# Side-chain swaps in an antibody Fv against a GNAT family N-acetyltransferase

Target, a GNAT family N-acetyltransferase: MQDEKIIELTTERQWIAAFPVMNQLRTELSEEHYLSLLHEMRKEGYQLFALFAGETIVSLAGVSLRYNFYNKKHVFVYDLITDADQRSHGYGEKLLQYIHQWGKENGAELVALESGLQRKGAHRFYKEKLDYEITSYSFRKKL

Starting Fv, numbered sequentially along each chain (H: heavy, L: light): VH: QITLKESGPTLVKPTQTLTLTCTFSGFSFSTDNALLSWIRQPPGKALEWLALISTGGEEYNNPSLKSRLTVTKDTSKNQVVLTMTNMDPVDTATYYCAREVPYIGTDYWGQGTLVTVSS VL: DIQMTQSPSSLSTSVGDRVTITCRASQGVSNYVAWYQQKPGKAPKLLIYEASKLASGVASRFSGSGSGTDFTFTISSLQPEDVATYFCQQYDKLPSTFGQGTKLEIK

Here is the predicted structure of the unmutated complex.
């Protein structure tokens, strides 16, 4: 049984090591653009958390504390990905539950995320297992 | 039983290009989230980090040497190759390849290979 | 680049003595500092990582402490086999950088 731990990744070495797992979610992103965007996102409060099984990164969650008029202080989950070779071990759930507790400890009133319309398994997971509520549509327009 | 071994020429003339190969075993470059670094040590002097190559094949070079260094990998052979152009006598050093992991740092080193640059 | 300034540059002491070596980073590196032992003609050996964690198979007389910019490496009771050069390294930011080393001898 390997030791499991969750830590925030804060060094360039750690971010570089995390890219193969993040790239499974963000498949069109080059490593260079990933690092460049990560530097910009961190200026706005983005934090990247990793679940380790032993020395191996098995799941990632990229989040930030946000404020707006309708959610007040809340955690937004931008990225949640479990390494394809490590799925069906509950790592995604463990990491997201850690993020829920982390949000509480930081004074957040709720946790929010968006999930693509095609990801019906993920929708059932959030609703049925983790008690998320579906509340709104997300609209985007290219400029 | 993680091992790394450097191979290549031990004597190079000024202006020539150095090519060193690191052959490793006991870990998977692509599945273990490992990074591989090249580090050198001139005789009697401090270690100098040269470069690393990520699981995805992106290289990150010491800015002081960036124009001279290329690092590539061949995962099918468990090899990483360092190429360093325009060698000069000041580049005489023992060259090491080493494994890095995200928060342990550099836990396994090859035995090193001394490269002498002289005419 | 983050400079690692290591002190002293050399040290001569007796078997059984307590040895202390310090390393100062020019910028904060959190706890991402490692300490290495290097014997003549050999590759460096990792002793301490994350400033204070003992690497696998390393004797318990070796220890480390510190965070931010100031780091200390200690040998609680020097043994004859500990004659070597010791290096600190920051691995928080690229490029990774090493201290200039401390040559430890037995008088």
């Amino acid at each position: 049984m390997q030791d499991e731990k969750i830590i925030e990744l804060t060094t360039e070495r750690q971010w570089i090591a995390a890219f193969p797992v993040m790239n499974q979610l963000r498949t069109e992103l080059s490593e260079e653009h990933y690092l460049s965007l990560l530097h910009e996102m961190r200026k706005e409060g983005y934090q990247l958390f990793a679940l380790f099984a032993g020395e191996t990164i098995v799941s990632l969650a990229g989040v930030s504390l946000r404020y707006n008029f309708y959610n007040k202080k809340h955690v937004f989950v931008y990225d949640l990905i479990t390494d394809a070779d490590q799925r069906s071990h509950g790592y995604g759930e463990k990491l997201l539950q850690y993020i829920h507790q982390w949000g509480k400890e930081n004074g957040a009133e709720l946790v929010a995320l968006e999930s693509g319309l095609q990801r019906k398994g993920a929708h059932r997971f959030y609703k049925e297992k983790l008690d998320y509520e579906i509340t709104s549509y997300s609209f985007r327009k290219k400029l | 039983q993680i091992t790394l071994k450097e191979s290549g020429p031990t004597l190079v003339k000024p202006t020539q290009t150095l090519t060193l190969t690191c052959t490793f075993s006991g870990f998977s470059f692509s599945t273990d989230n490992a990074l591989l670094s090249w580090i050198r040590q001139p005789p009697g002097k401090a270690l100098e980090w040269l470069a690393l190559i990520s699981t995805g094949g992106e290289e990150y070079n010491n800015p002081s040497l960036k124009s001279r260094l290329t690092v590539t990998k061949d995962t099918s052979k468990n090899q990483v190759v360092l190429t360093m152009t325009n060698m000069d006598p000041v580049d005489t050093a023992t060259y090491y390849c080493a494994r890095e992991v995200p928060y342990i740092g550099t836990d396994y080193w090859g035995q090193g290979t001394l490269v002498t640059v002289s005419s | 680049d983050i400079q690692m300034t290591q002190s002293p540059s050399s040290l001569s002491t007796s078997v059984g003595d307590r040895v202390t070596i310090t390393c100062r980073a020019s910028q904060g590196v959190s706890n991402y500092v490692a300490w290495y032992q290097q014997k003549p003609g050999k590759a460096p050996k990792l002793l301490i990582y994350e400033a204070s964690k003992l690497a696998s198979g390393v004797a318990s007389r070796f220890s480390g402490s510190g965070s931010g910019t100031d780091f200390t490496f200690t040998i609680s009771s020097l043994q004859p086999e500990d004659v070597a050069t010791y290096f600190c390294q920051q691995y928080d930011k690229l490029p990774s950088t090493f201290g200039q080393g401390t040559k430890l001898e037995i008088k």

All structures and binding effects described here are computed predictions, not measurements.

## H:threonine 55 to aspartate and H:glutamate 100 to aspartate

The takeaway for these two aspartate swaps is that predicted binding improves. In CDR-H2, H:Asp55 rests against target Pro20 as the threonine does. In CDR-H3, the shorter H:Asp100 keeps the salt bridge to target Arg13 but no longer packs against it. Elsewhere, the H:Thr31 backbone gains a hydrogen bond to target Thr56, and H:Pro102 reaches target Ile57. Neither swap can be credited alone, and both enter the running best.

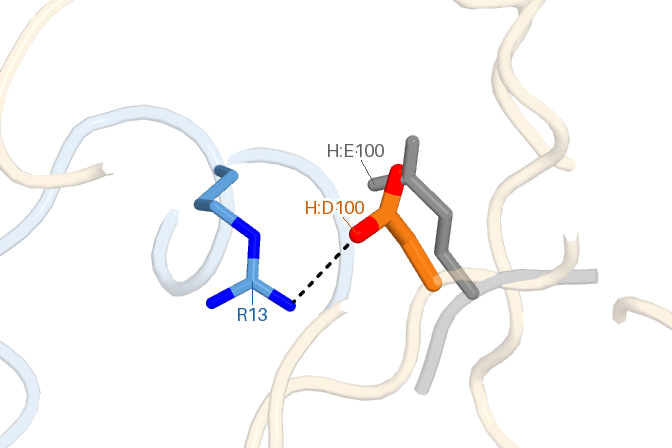
H:glutamate 100 to aspartate beside target Arg13, with the old side chain in gray, the new one in orange and the target in blue. Only one of the repeated predictions is pictured each time, with dashes for its possible hydrogen bonds; the description keeps to bonds found in a majority of the models.

## L:aspartate 92 to leucine

For the L:aspartate 92 to leucine design, the predicted strength of binding shrinks. L:Asp92, in CDR-L3, only grazes target Thr10, Thr11 and Glu12, and the leucine design cannot be placed reliably on the target. Such faint contacts do not explain the loss, and the aspartate stays.

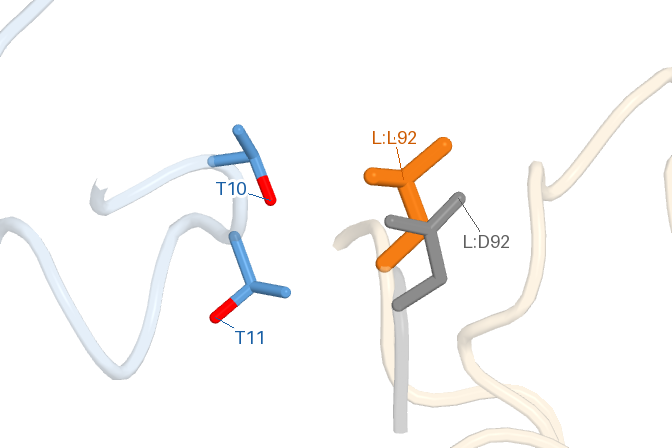
L:aspartate 92 to leucine, with target Thr10 and Thr11.

## H:arginine 99 to lysine and H:tyrosine 103 to phenylalanine

The design with these two CDR-H3 swaps greatly underperforms the running best in modelled binding. Beforehand, H:Arg99 forms a salt bridge with target Glu55, while H:Tyr103 hydrogen-bonds to target Lys5 and lies against Lys5 and Phe52. Phenylalanine lacks the hydroxyl, and lysine presents its charge differently. Either could matter, but no dependable complex emerges, and both swaps are dropped.

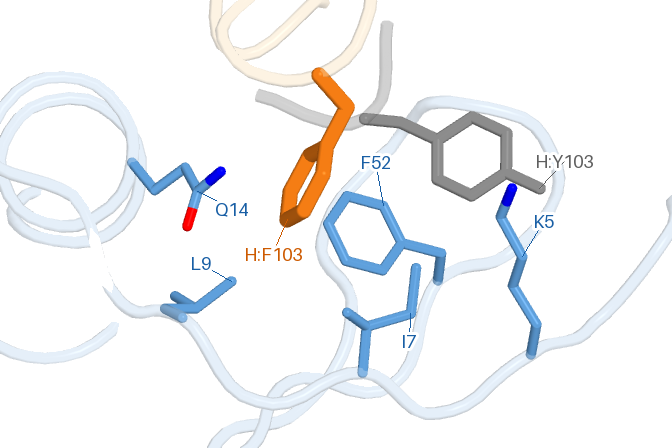
H:tyrosine 103 to phenylalanine among target Lys5, Ile7, Leu9, Gln14 and Phe52.

## H:serine 54 to lysine and L:tyrosine 91 to tryptophan

Introducing this lysine and tryptophan together is predicted to lower binding sharply. In the running best, H:Ser54 of CDR-H2 hydrogen-bonds to target Glu31, and L:Tyr91 of CDR-L3 leans on target Arg13. Both replacements are larger and may crowd these sites, although the new arrangement is too uncertain to confirm this. Neither is kept.

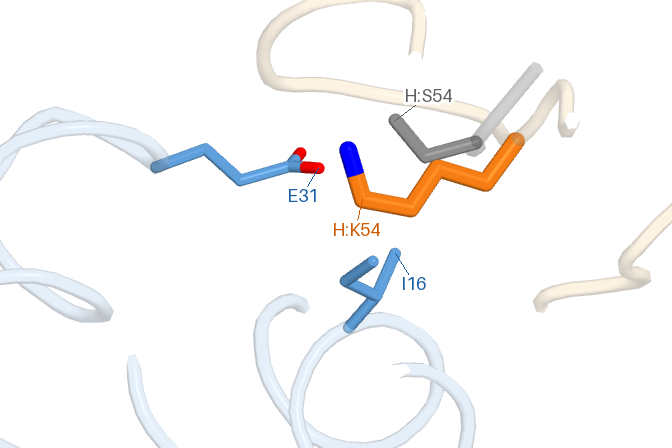
H:serine 54 to lysine, laid onto the earlier design's pose, with target Ile16 and Glu31.

## L:tyrosine 91 to glutamate

For L:tyrosine 91 to glutamate, the takeaway is that predicted binding improves greatly. Aromatic packing against target Arg13 gives way to a salt bridge, so this arginine now pairs with both L:Glu91 and H:Asp100. Its guanidinium group can engage several acceptors at once, which probably explains the benefit of a second carboxylate.

H:Tyr103 also gains contact with target Glu55. The design improves despite losing the H:Arg99 salt bridge to target Glu55 and the H:Thr31 backbone bond to target Thr56, and it becomes the running best.

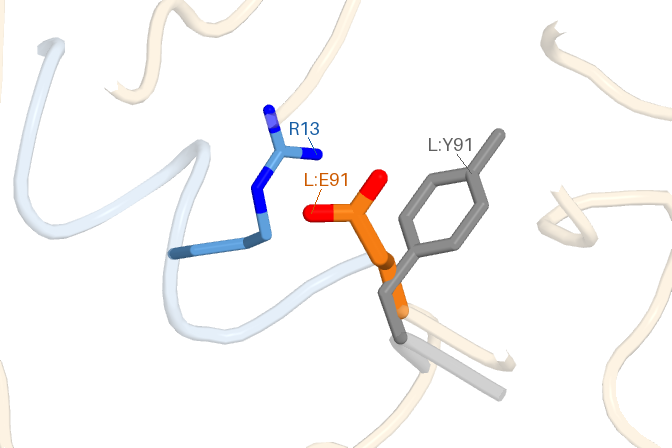
L:tyrosine 91 to glutamate beside target Arg13.

## H:glutamate 58 to tyrosine and L:lysine 93 to arginine

For the design pairing these swaps, computed binding strength shrinks markedly. In CDR-H2, H:Glu58 contacts only target Glu31, whereas H:Tyr58 spreads across Ile16, Glu31 and Leu35. H:Tyr60 loses its hold on those same residues, so one ring essentially replaces another. Neither side chain at L:93, in CDR-L3, engages the target consistently. The contacts leave the size of the loss unexplained, and the pair is set aside.

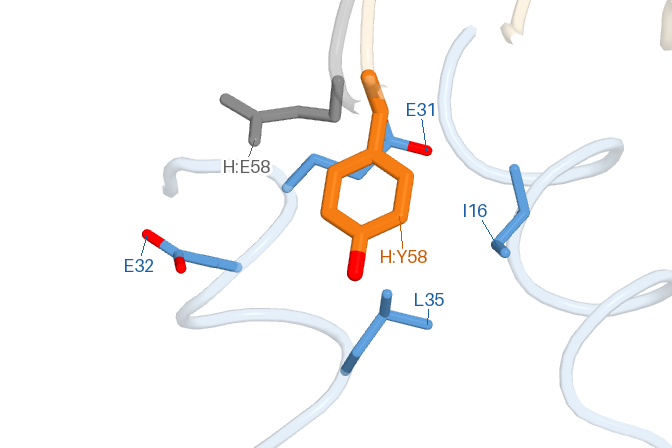
H:glutamate 58 to tyrosine, with target Ile16, Glu31, Glu32 and Leu35.

## H:aspartate 32 to threonine and H:glycine 56 to threonine

The double threonine design falls far short of the running best in predicted binding. In CDR-H1, H:Thr32 skims target Glu55 and Thr56, where the aspartate has no lasting contact. In CDR-H2, H:Gly56 only brushes target Glu31, while H:Thr56 hydrogen-bonds to it and meets target Phe19.

Although other polar contacts appear, H:Ser54 loses its bond to target Glu31, and H:Pro102 and H:Ile104 lose their packing on target Ile57 and Glu55, respectively. These losses may outweigh the gains. Both swaps are discarded.

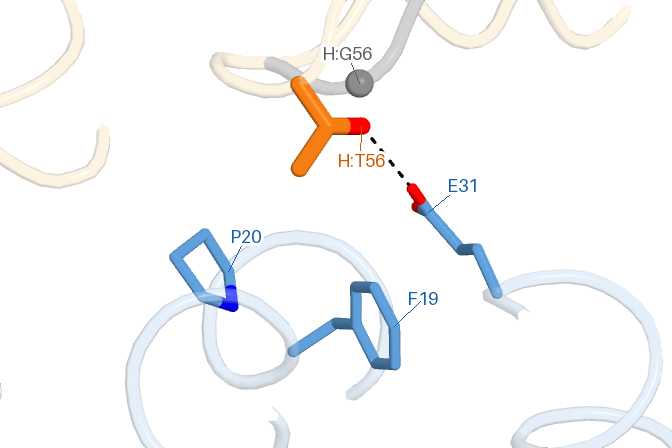
H:glycine 56 to threonine, with target Phe19, Pro20 and Glu31.

## H:asparagine 33 to threonine and H:proline 102 to asparagine

Introducing these CDR-H1 and CDR-H3 swaps is expected to lower binding severely. H:Asn33 packs against target Ile57 and hydrogen-bonds to its backbone. H:Pro102 nestles among target Gln14, Ala17, Phe52 and Ile57, with a backbone bond to Gln14. A flexible, polar asparagine plausibly suits this largely nonpolar patch less well, and the shorter threonine may miss the Ile57 backbone. The design has no trustworthy binding geometry and is not retained.

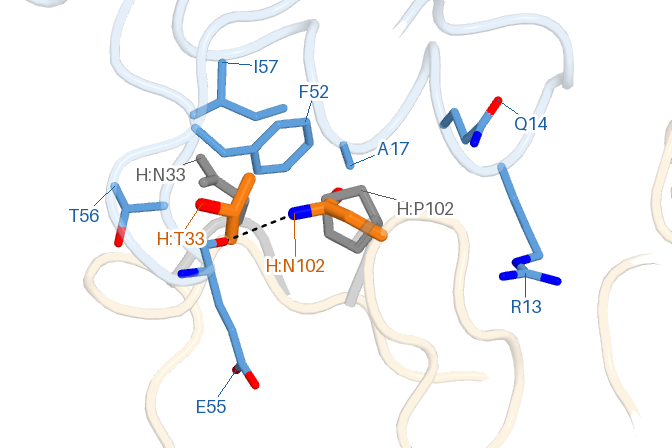
H:proline 102 to asparagine and H:asparagine 33 to threonine, with target residues including Gln14, Ala17, Phe52 and Ile57.

## H:threonine 31 to leucine

The takeaway for H:threonine 31 to leucine is that modelled binding deteriorates. This CDR-H1 position goes from a marginal contact with target Thr56 to a hydrogen bond through its own backbone. Meanwhile, target Arg13 gains contacts with L:Glu91 and L:Leu94 but loses its bond to the H:Val101 backbone. That rearrangement may be the cost, and the threonine remains.

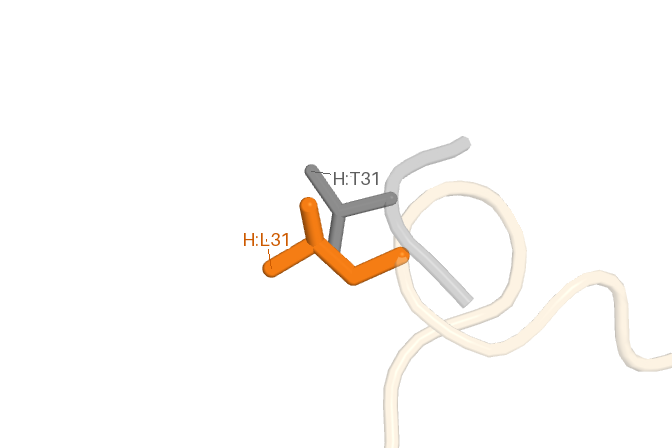
H:threonine 31 to leucine, with no target residue close enough to draw.

## H:glutamate 58 to tyrosine and H:valine 101 to threonine

For this tyrosine and threonine design, the predicted strength of binding grows. H:Tyr58 again extends beyond the glutamate's contact with target Glu31, taking over Ile16, Glu31 and Leu35 from H:Tyr60. In CDR-H3, H:Thr101 preserves the valine's backbone bond to target Arg13, and H:Tyr103 gains packing against target Ile7.

The same tyrosine fares badly alongside L:Arg93, so its partner swap appears to matter. Threonine adds polarity while keeping valine's branched shape, but its contribution is not isolated. Both swaps join the running best.

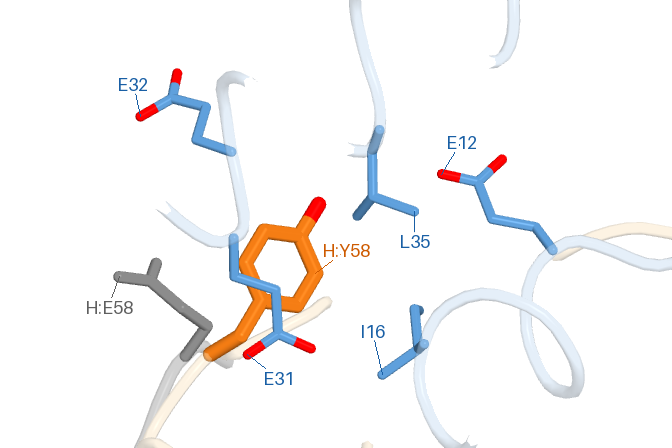
H:glutamate 58 to tyrosine, with target Glu12, Ile16, Glu31, Glu32 and Leu35.

## L:asparagine 31 to lysine

The L:asparagine 31 to lysine design roughly parallels the running best in computed binding. Neither residue at this CDR-L1 position makes a persistent target contact, so the added charge probably has little to act on. The asparagine is retained.

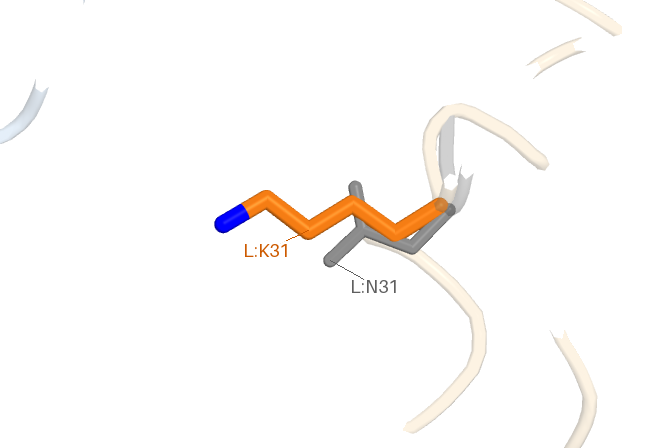
L:asparagine 31 to lysine, with no target residue near enough to show.

## H:leucine 35 to phenylalanine and H:arginine 99 to isoleucine

Introducing this phenylalanine and isoleucine is predicted to lower binding steeply. H:Leu35, in CDR-H1, fits against target Arg13, Ile16 and Ala17, whereas H:Arg99 now only skirts target Glu55. An aromatic ring may be too bulky against that helix, or isoleucine may disturb the base of CDR-H3. No reliable complex is available to distinguish these possibilities, and both swaps are rejected.

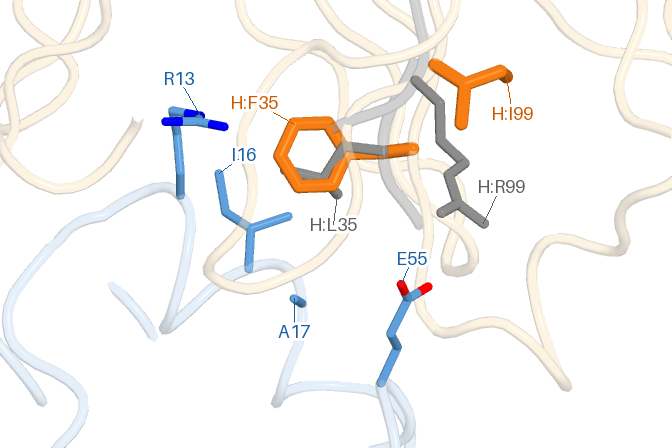
H:leucine 35 to phenylalanine and H:arginine 99 to isoleucine, with target Arg13, Ile16, Ala17 and Glu55.

## H:serine 28 to threonine

With H:serine 28 to threonine, the upshot is that predicted binding holds about steady. This CDR-H1 position has no stable target contact in either form. H:Asp55 loses its packing against target Pro20 at little apparent cost, suggesting that this contact is secondary. The running best is unchanged.

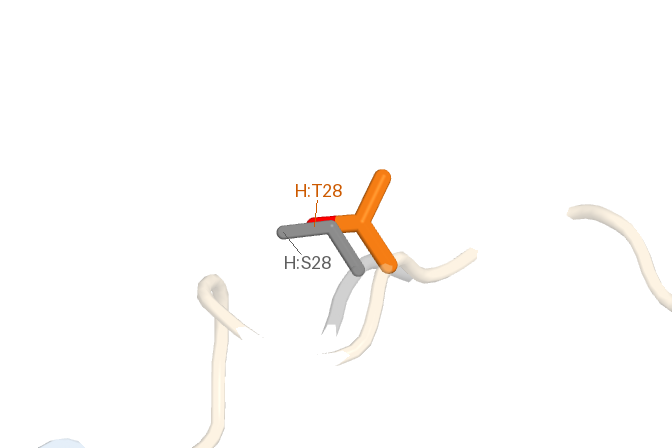
H:serine 28 to threonine, with no target residue within drawing range.

## H:glycine 105 to glutamate

For the H:glycine 105 to glutamate design, modelled binding strength shrinks drastically. Both residues make only glancing contact with target Arg13, and no new salt bridge forms, so the contacts offer no explanation. CDR-H3 may need glycine's flexibility here, or another acid may be repelled by those already around that arginine. The glycine stays.

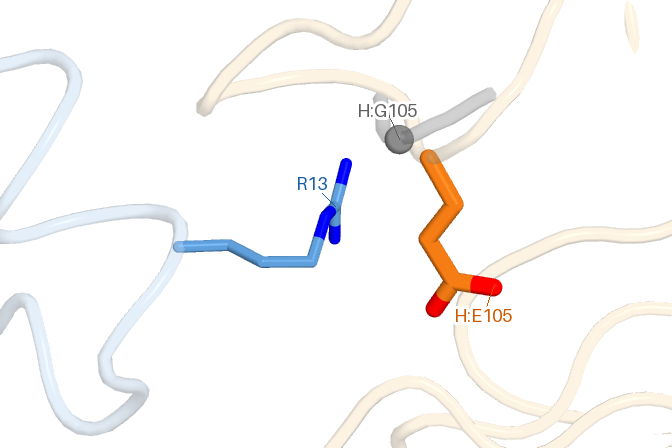
H:glycine 105 to glutamate beside target Arg13.

## H:serine 54 to lysine

The H:serine 54 to lysine design underperforms the running best by a wide margin in predicted binding. It removes the hydroxyl that bonds to target Glu31 and again yields no convincing placement, this time with no accompanying swap. Although lysine complements glutamate in charge, the site seems to need a short side chain. The serine is kept.

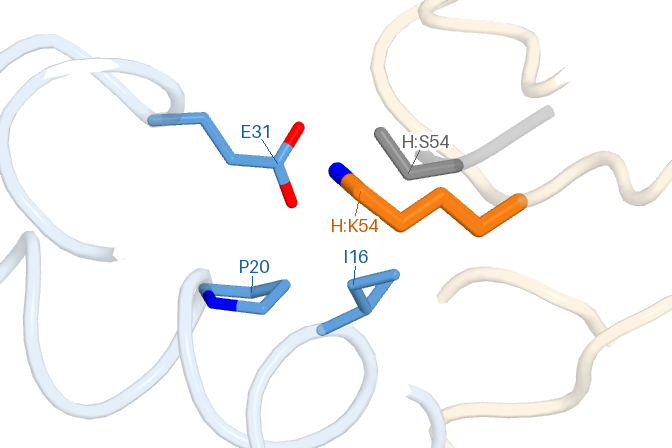
H:serine 54 to lysine, with target Ile16, Pro20 and Glu31.

## H:glycine 56 to threonine and L:aspartate 92 to leucine

Introducing this threonine and leucine is expected to leave binding essentially intact. Where the original residues make only faint contacts, H:Thr56 meets target Phe19 and hydrogen-bonds to Glu31, while L:Leu92 rests on target Thr11 and bonds backbone to backbone with Glu12. Both swaps appear earlier in poorer designs, so their effects seem to depend on context. The added contacts bring no net gain, and neither swap is carried forward.

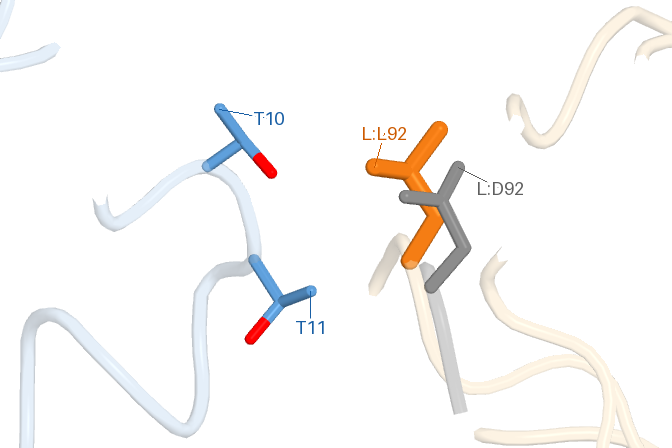
L:aspartate 92 to leucine beside target Thr10 and Thr11.

## L:serine 30 to leucine and L:lysine 93 to arginine

The takeaway for these light-chain swaps is that computed binding deteriorates. In CDR-L1, L:Leu30 just reaches target Thr10, which the serine does not engage, and L:93 has no regular target partner before or after. The contacts do not account for the decline. Both designs containing L:Arg93 lose ground, although that swap is never tested alone. The pair is dropped.

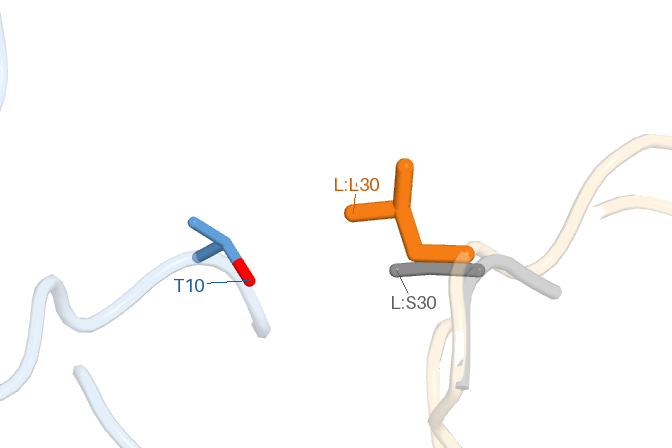
L:serine 30 to leucine beside target Thr10.

## The resulting design and what the target favors

The best design overall combines H:threonine 55 to aspartate, H:glutamate 58 to tyrosine, H:glutamate 100 to aspartate, H:valine 101 to threonine and L:tyrosine 91 to glutamate. Its interface is modelled with confidence, and it is predicted to bind far better than the starting Fv.

Its sequence: VH: QITLKESGPTLVKPTQTLTLTCTFSGFSFSTDNALLSWIRQPPGKALEWLALISDGGYEYNNPSLKSRLTVTKDTSKNQVVLTMTNMDPVDTATYYCARDTPYIGTDYWGQGTLVTVSS VL: DIQMTQSPSSLSTSVGDRVTITCRASQGVSNYVAWYQQKPGKAPKLLIYEASKLASGVASRFSGSGSGTDFTFTISSLQPEDVATYFCQQEDKLPSTFGQGTKLEIK

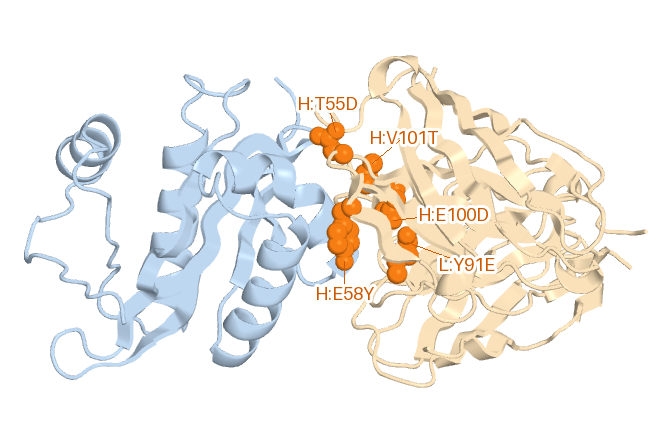
The whole final complex, with the target in pale blue, the binder in pale orange and side chains that differ from the start as orange spheres.

The predictions favor a binder organized around target Arg13, with carboxylates at L:91 and H:100, a backbone hydrogen bond from H:101 and an aliphatic leucine at H:35. Of the retained swaps, only the glutamate at L:91 is shown to help on its own.

On the target's strands, the favored design sets H:Pro102 against Phe52 and Ile57, H:Asn33 against the Ile57 backbone, and the hydrogen-bonding aromatic H:Tyr103 across Lys5, Ile7 and Phe52. Around target Glu31, it uses a small hydroxyl residue at H:54 and a tyrosine covering target Ile16 and Leu35, supplied by H:Tyr58 in the company of H:Thr101.

The predictions argue against lysine at H:54, glutamate at H:105 and leucine at H:31. Paired swaps also suggest caution with arginine at L:93 and with replacing H:Asn33, H:Leu35, H:Arg99, H:Pro102 or H:Tyr103. Overall, they favor well-placed charge and a preserved central fit over extra contacts at the rim.